# Mutational analysis of a nanobody against a MoaD/ThiS family protein

The starting design is a nanobody (VHH) of 122 residues, modelled against a helix, a strand and the neighbouring loops of a bacterial MoaD/ThiS family protein.

Target sequence: MAKEVLVKYFNIIRGITSKSEERIRLNDEAVLSDLLFHLIDIYGQSFEKYIFNDKRELNSYIHLARKGQLNTVSLKQKINNDDEYYLFVAISGG

Starting design: QVQLQESGGGLVQAGGSLRLSCAASGNIGSFPFAGWYRQAPGKEREFVAGIDFFGDTYYADSVKGRFTISRDNAKNTVYLQMNSLKPEDTAVYYCAVRPRYSADGPSGYLYWGQGTQVTVSS

Modelled complex:
């Protein structure tokens, strides 16, 4: 069964994707890192270098948040149908 | 370990067509993502077209309307039909797959083929 999520892009990330937001379908078994891998597959190395360091960890200036979640997301957390995620450069770099 | 073999490249006149094939050693119908990328001399590798687990397709703006990605799960093969070819499409074309979601073991890597040359002459 598919899950569909909305991803909103801000800052330089909007420039890389050329979109303010998009909907992504993922398999029922997907975790949050799989959302990011889907985006890397489509947007390529320029996106990957902004999101991940060499150890496949989010770079320190990248903020990923789920709407309504108060604690920091885990890349291993399950995604839910109709989740909204925000992808920012931290400290509003410009 | 997934093995990929591209074929179907070659020399073609502008306006012509080619069909690239990518044979995979795994069950391609279960892969989260399979796609085609290209690299021209002196340029970075760029995304061309992709197909996901659900069969949804994705295209770079430069090829939209001219290229079509498809797959045949029975043959474990992904295809790229390239029509209305232009000299700027000249590149080495690479097949790549993401064979697993993170929950299913070692994932998060694209596996790459060796590439096939496409040359479009004017």
């Amino acid at each position: 069964m598919a899950k569909e999520v909305l991803v909103k892009y801000f800052n330089i990330i909007r420039g890389i994707t050329s979109k303010s937001e998009e909907r992504i379908r993922l398999n029922d078994e997907a975790v949050l890192s799989d959302l990011l891998f889907h985006l890397i597959d489509i947007y390529g190395q320029s996106f990957e270098k902004y999101i991940f360091n060499d150890k496949r960890e989010l770079n320190s200036y990248i903020h990923l948040a789920r709407k309504g979640q108060l604690n920091t997301v885990s890349l291993k957390q399950k995604i839910n149908n109709d989740d909204e995620y925000y992808l920012f450069v931290a400290i509003s770099g410009g | 370990q997934v093995q990929l073999q591209e074929s179907g490249g070659g020399l073609v006149q502008a306006g012509g067509s080619l069909r690239l094939s990518c044979a995979a050693s795994g069950n391609i119908g279960s892969f989260p993502f399979a796609g085609w990328y290209r690299q021209a001399p002196g340029k970075e590798r760029e995304f061309v077209a992709g197909i996901d687990f659900f069969g949804d397709t994705y295209y770079a703006d430069s090829v939209k309307g001219r290229f079509t990605i498809s797959r045949d799960n029975a043959k474990n093969t992904v295809y790229l039909q390239m029509n209305s070819l232009k000299p700027e499409d000249t590149a080495v074309y690479y097949c790549a797959v993401r064979p697993r979601y993170s929950a299913d073991g070692p994932s998060g890597y694209l596996y790459w083929g060796q590439g096939t040359q496409v040359t479009v002459s004017s």

Numbering is sequential along each chain and follows no antibody scheme. Binder residues F33 (CDR1), Y58 (CDR2), Y37 and F47 (both framework) cover the target helix around H38, D41 and I42. In CDR2, F54 and D56 meet the target strand around R25, while CDR3 reaches from target N27, across D34 and F37, to R56. All structures and changes in binding are computed predictions, and none has been measured. Each candidate is made from and compared with the reference, the best design so far.

## 1. Y101→H + S102→D

Y101→H + S102→D probably impairs binding severely. In the reference, binder Y101 rests on target N27, A30 and D34, and binder S102 hydrogen-bonds to target S33 and D34. The candidate cannot be placed reliably. An aspartate beside D34 may be repelled, although the two mutations are not separated.

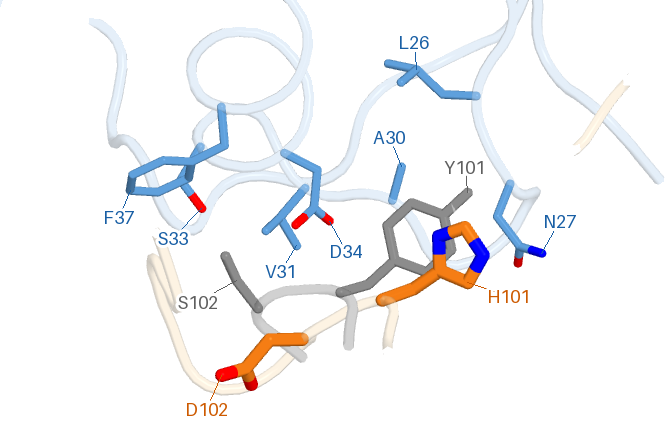
Y101→H + S102→D near target N27, S33 and D34, with old side chains gray, new ones orange and target residues blue. Dashes in these pictures mark polar contacts in a single prediction; the discussion ignores those that don't recur across predictions.

## 2. Y58→V + Y101→K

It seems from the prediction that Y58→V + Y101→K is highly unfavorable to binding. Both positions lose a ring, one lying on target H38 and I42, the other on target N27, A30 and D34, and no dependable complex emerges. Either loss could be responsible.

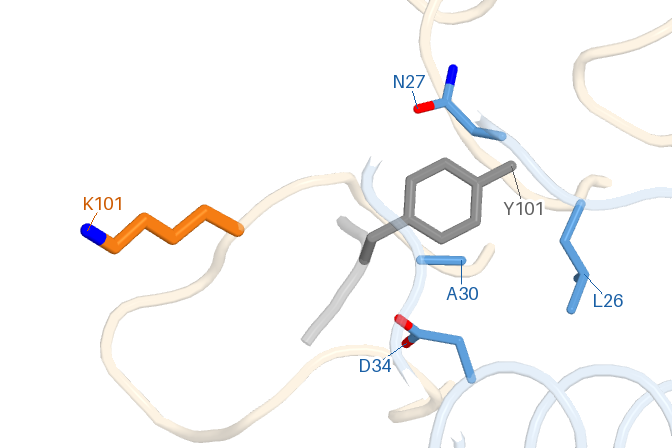
Y101→K laid onto the reference pose, near target L26, N27, A30 and D34.

## 3. F33→V + Y58→K

With F33→V + Y58→K in place, the target is predicted to be engaged far worse than by the reference. Binder F33 covers target D41 and shares target I42 with binder Y58. The candidate's position is uncertain, perhaps because a short valine and a charged lysine cannot reproduce this aromatic cover.

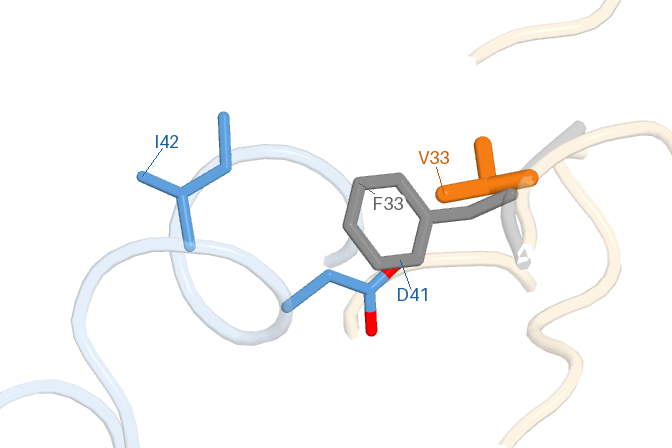
F33→V laid onto the reference pose, beside target D41 and I42.

## 4. R98→V

Due to R98→V, the modelled interaction is badly undermined. Binder R98, in CDR3, lies against target F37 and forms a salt bridge with target D41. Valine has neither the reach nor the charge for this role, which plausibly explains why no clear binding mode is found.

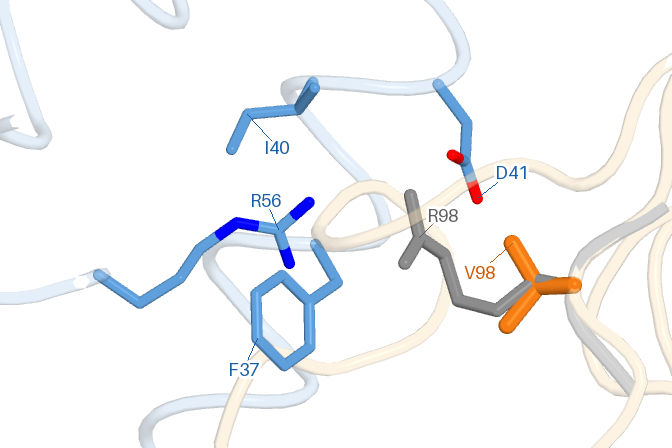
R98→V superposed on the reference pose, near target F37, D41 and R56.

## 5. F54→Q

F54→Q merits attention because it weakens predicted binding. Binder F54 touches target A2, R25, L26 and N27, whereas glutamine keeps only R25, to which it adds a hydrogen bond. Binder F53 gains contact with target L26 and N27, but this apparently does not repay the lost nonpolar surface.

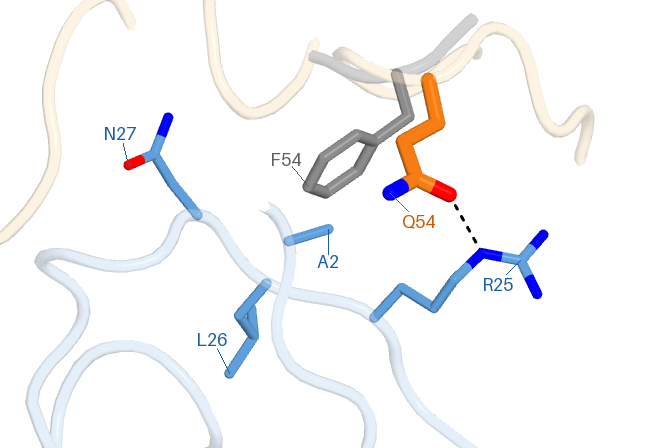
F54→Q beside target A2, R25, L26 and N27.

## 6. Y58→K

Y58→K is expected to impair binding greatly. The ring lying on target H38 and I42 is gone, and the nanobody no longer docks convincingly. This mutation is therefore damaging even without F33→V, probably because a flexible, charged chain covers isoleucine poorly.

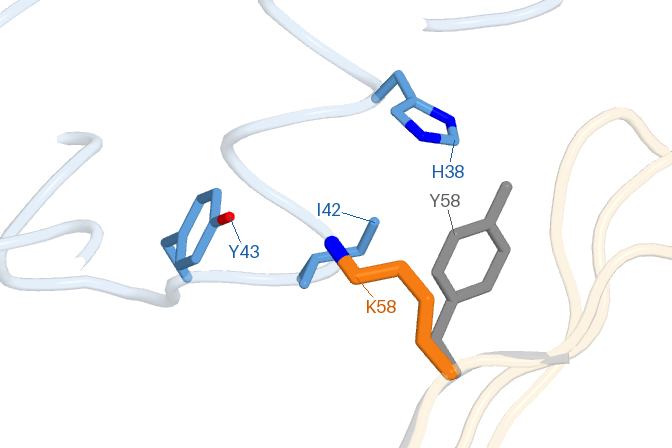
Y58→K laid onto the reference pose, near target H38, I42 and Y43.

## 7. F53→L + R98→Y

F53→L + R98→Y, when placed in the reference, appears very unfavorable to computed binding. Binder F53 only grazes target N27, while binder R98 pairs with target D41. The candidate has no trustworthy orientation. Loss of the salt bridge is the likelier cause, though F53→L may contribute.

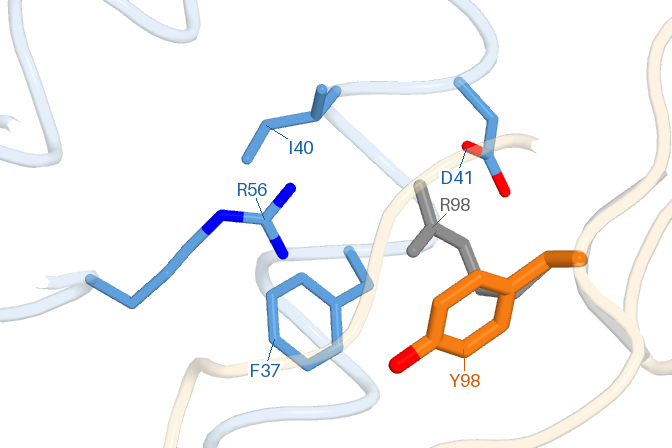
R98→Y superposed on the reference pose, near target F37, D41 and R56.

## 8. R98→E

With R98→E in place, predicted engagement of the target is much poorer, and the geometry is unresolved. Arginine sits close to the like charge of target R56, so an acid might seem suitable. However, it would also face target D41, presumably turning a salt bridge into a repulsion.

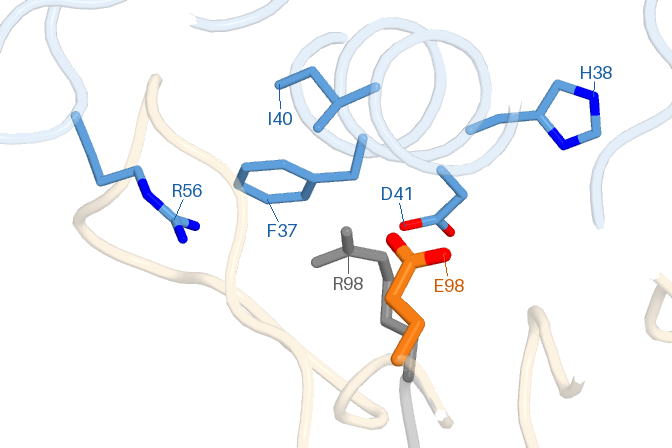
R98→E laid onto the reference pose, near target F37, H38, D41 and R56.

## 9. R98→I

Owing to R98→I, the computed interaction is greatly weakened. Isoleucine could in principle replace arginine's packing against target F37, yet no reliable arrangement results. Together with the other replacements, this suggests that the position needs its charge pairing with target D41.

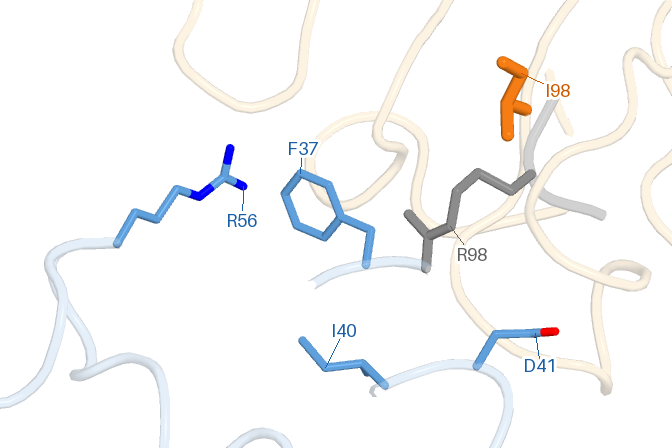
R98→I near target F37, I40, D41 and R56.

## 10. Y101→W

Y101→W merits attention because it improves predicted binding. Tryptophan gives up the tyrosine's hydrogen bond to the target N27 backbone and its contact with A30, but keeps N27 and D34 and reaches L26. Binder S107 also settles against target F37. The broader ring seems to be worth more than the hydrogen bond, and this candidate becomes the reference.

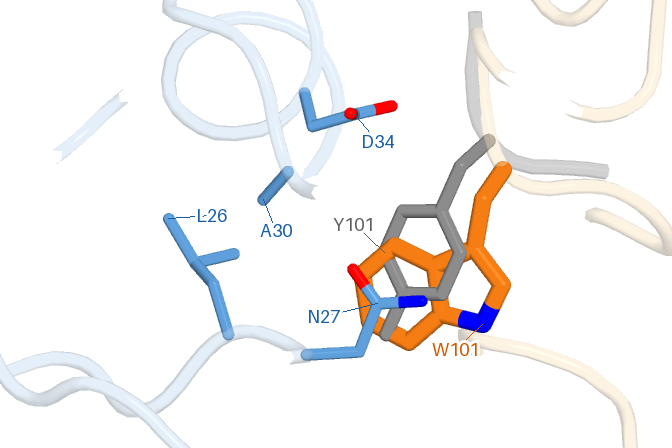
Y101→W beside target L26, N27, A30 and D34.

## 11. G108→N

G108→N probably makes little difference to modelled binding. Glycine bonds to target R56 through its backbone; asparagine also hydrogen-bonds to R56 and leans on target F37. Meanwhile, packing is lost between binder R98 and target D41, and between binder S107 and target F37. Gains and losses may cancel, and glycine is kept.

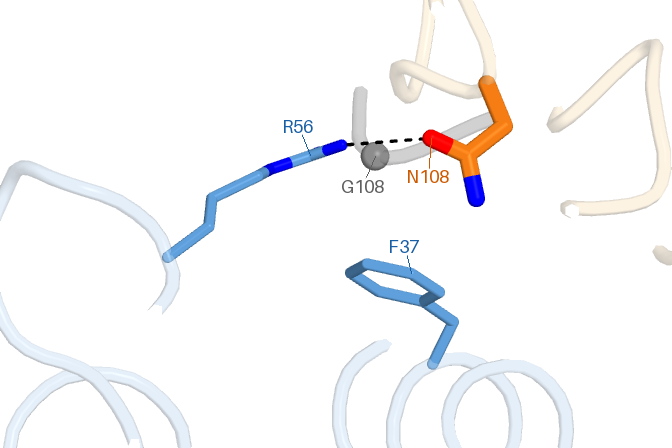
G108→N near target F37 and R56.

## 12. L110→D

It seems from the prediction that L110→D is strongly unfavorable to binding. Binder L110, in CDR3, only brushes target D41, yet its replacement leaves the complex poorly defined. A carboxylate here could repel D41 or compete for binder R98, so even a marginal contact may restrict the choice of charge.

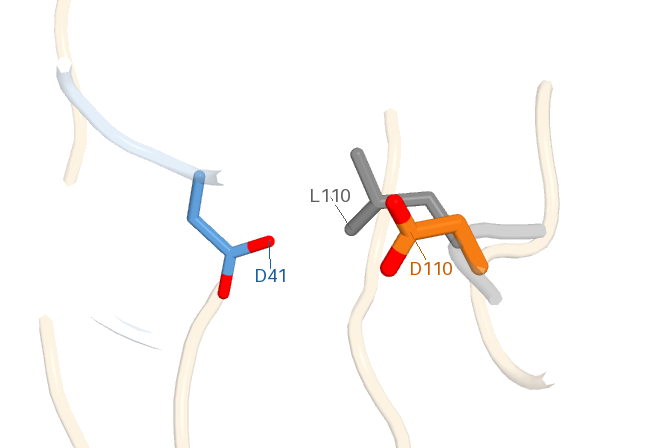
L110→D laid onto the reference pose, beside target D41.

## 13. D56→E

With D56→E in place, the target is predicted to be engaged about as well as by the reference. Binder D56 forms a salt bridge with target R25, whereas the longer glutamate finds no lasting partner. This bridge thus appears to contribute little. The reference retains aspartate.

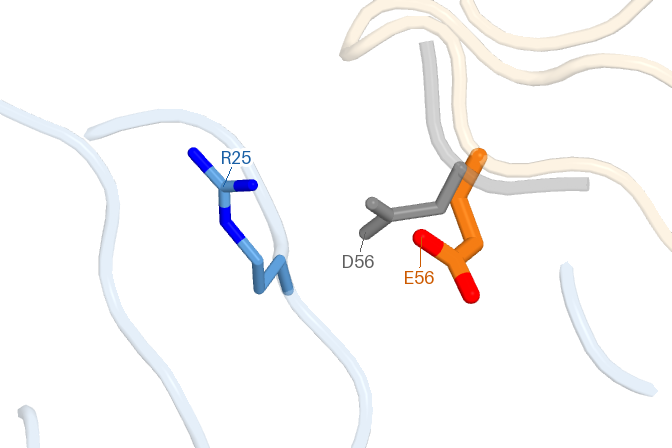
D56→E near target R25.

## 14. F33→I + F54→Y

Due to F33→I + F54→Y, the modelled interaction is severely undermined. The mutations remove a ring from target D41 and I42 and add a hydroxyl to the ring on target A2, R25 and L26. With no credible placement and neither mutation tested alone, the cause remains open.

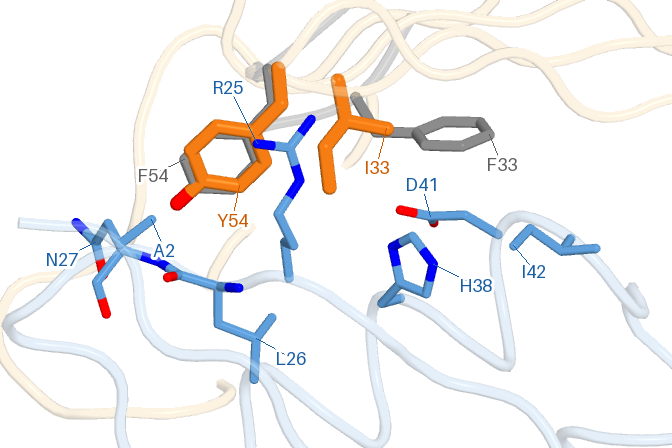
F33→I + F54→Y superposed on the reference pose, near target A2, R25, D41 and I42.

## 15. S102→N

S102→N is of interest because it sharply reduces predicted binding. The backbone hydrogen bond to target D34 survives, but serine's side-chain bonds to S33 and D34 disappear. Binder S107 and G108 also lose their contacts with target F37 and R56, respectively, although binder Y109 reaches F37. The larger amide probably fits poorly and disturbs the rest of CDR3.

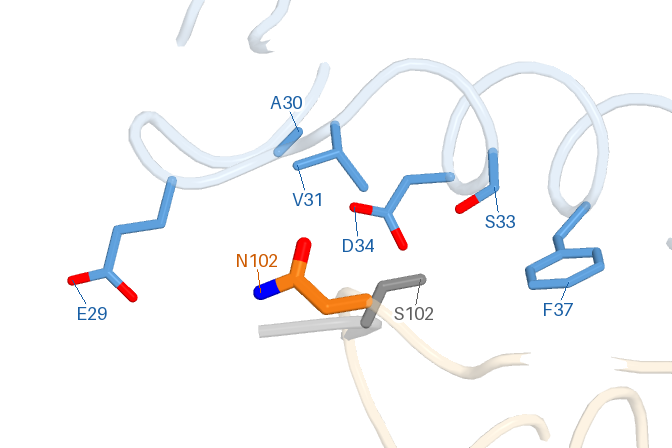
S102→N near target S33, D34 and F37.

## 16. F54→L

F54→L is expected to improve binding. Leucine keeps target A2 and R25 and releases L26, while binder F53 now lies against target R25, L26 and N27. A smaller side chain may make room for its neighbour while, unlike glutamine, keeping the site nonpolar. The mutation joins Y101→W in the reference.

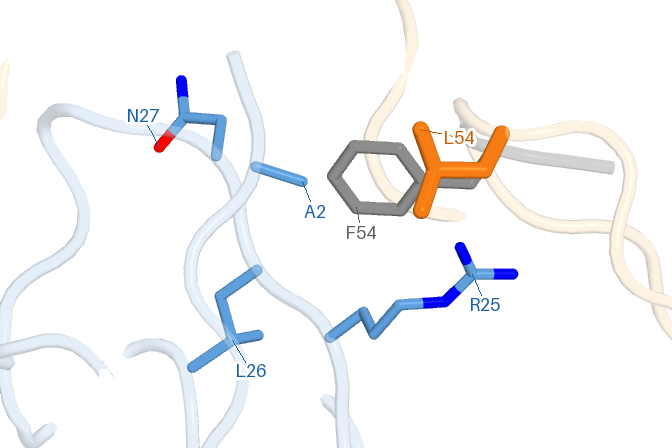
F54→L beside target A2, R25, L26 and N27.

## 17. L54→W

L54→W, when placed in the reference, appears highly unfavorable to computed binding. Tryptophan extends beyond target A2 and R25 to M1, L26 and N27 and hydrogen-bonds to the L26 backbone, while binder Y58 gains a bond to target H38. These additions do not explain the result. Binder F53 does lose target R25 and L26, so crowding of this neighbour is a possible cause.

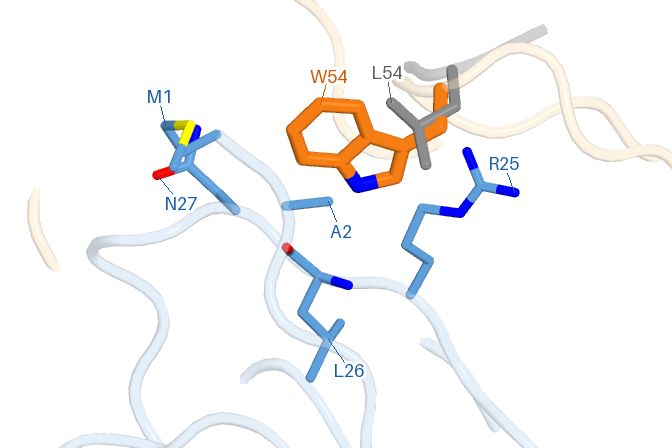
L54→W beside target M1, A2, R25, L26 and N27.

## 18. F33→W + Y58→F

With F33→W + Y58→F in place, the target is predicted to be engaged better than by the reference. Binder W33 adds target H38 to D41 and I42, and binder F58 keeps the tyrosine's contacts with H38 and I42. Packing against target D41 passes from binder R98 to L110. Broader aromatic cover of the helix may account for the gain, but neither mutation can be credited alone. Both are carried forward.

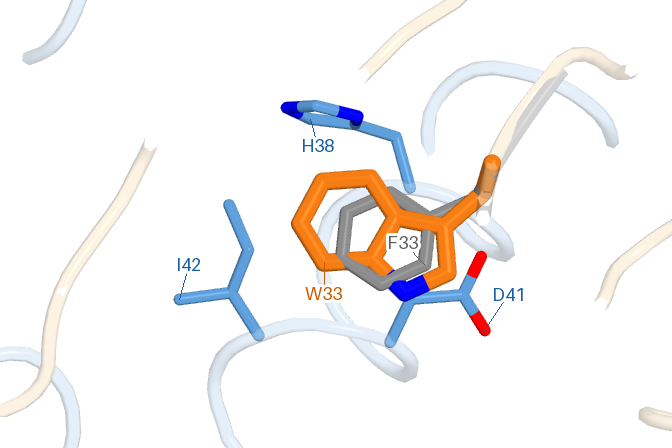
F33→W beside target H38, D41 and I42.

## 19. W101→Y

Owing to W101→Y, the predicted interaction is greatly weakened. Tryptophan in the reference spans target L26, N27, A30 and D34, whereas the restored tyrosine meets only N27 and D34, without its original hydrogen bond. Binder F53 also loses target R25. This supports a preference for the larger ring, which is retained.

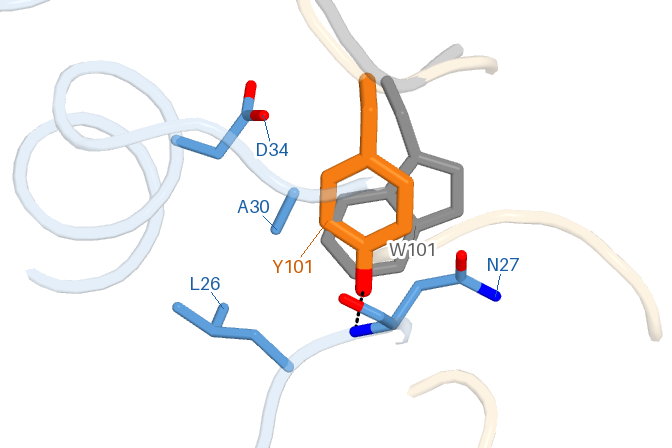
W101→Y beside target L26, N27, A30 and D34.

## The final design and the preferences of the target

The best design is candidate 18, which carries F33→W + F54→L + Y58→F + Y101→W. It is predicted to bind far better than the starting design, through a confidently modelled interface.

Final design: QVQLQESGGGLVQAGGSLRLSCAASGNIGSFPWAGWYRQAPGKEREFVAGIDFLGDTFYADSVKGRFTISRDNAKNTVYLQMNSLKPEDTAVYYCAVRPRWSADGPSGYLYWGQGTQVTVSS

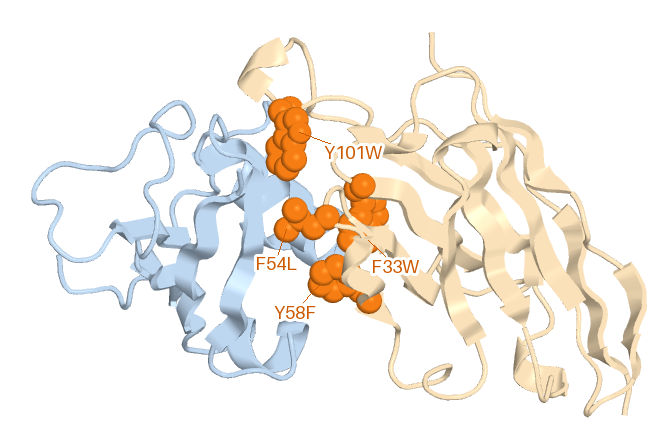
The final complex, with the target pale blue, the binder pale orange and side chains that differ from the start as orange spheres.

The predictions favor aromatic cover of the target helix at H38, D41 and I42, supplied by binder W33 and F58 and supported by framework Y37 and F47. In CDR3, they favor arginine at 98 to pair with target D41, tryptophan at 101 to span target L26, N27, A30 and D34, and a small serine at 102 to hydrogen-bond with target S33 and D34. Against the target strand, the preferred residue at binder position 54 is a moderately sized, nonpolar leucine, with F53 packing alongside.

The same predictions argue against replacing binder R98, or introducing lysine at 58, aspartate at 110, asparagine at 102, or glutamine or tryptophan at 54. Binder positions 56 and 108 tolerate the mutations tried. Overall, this target appears to reward side chains that suit its local charge and leave room for their neighbours more than it rewards additional contacts as such.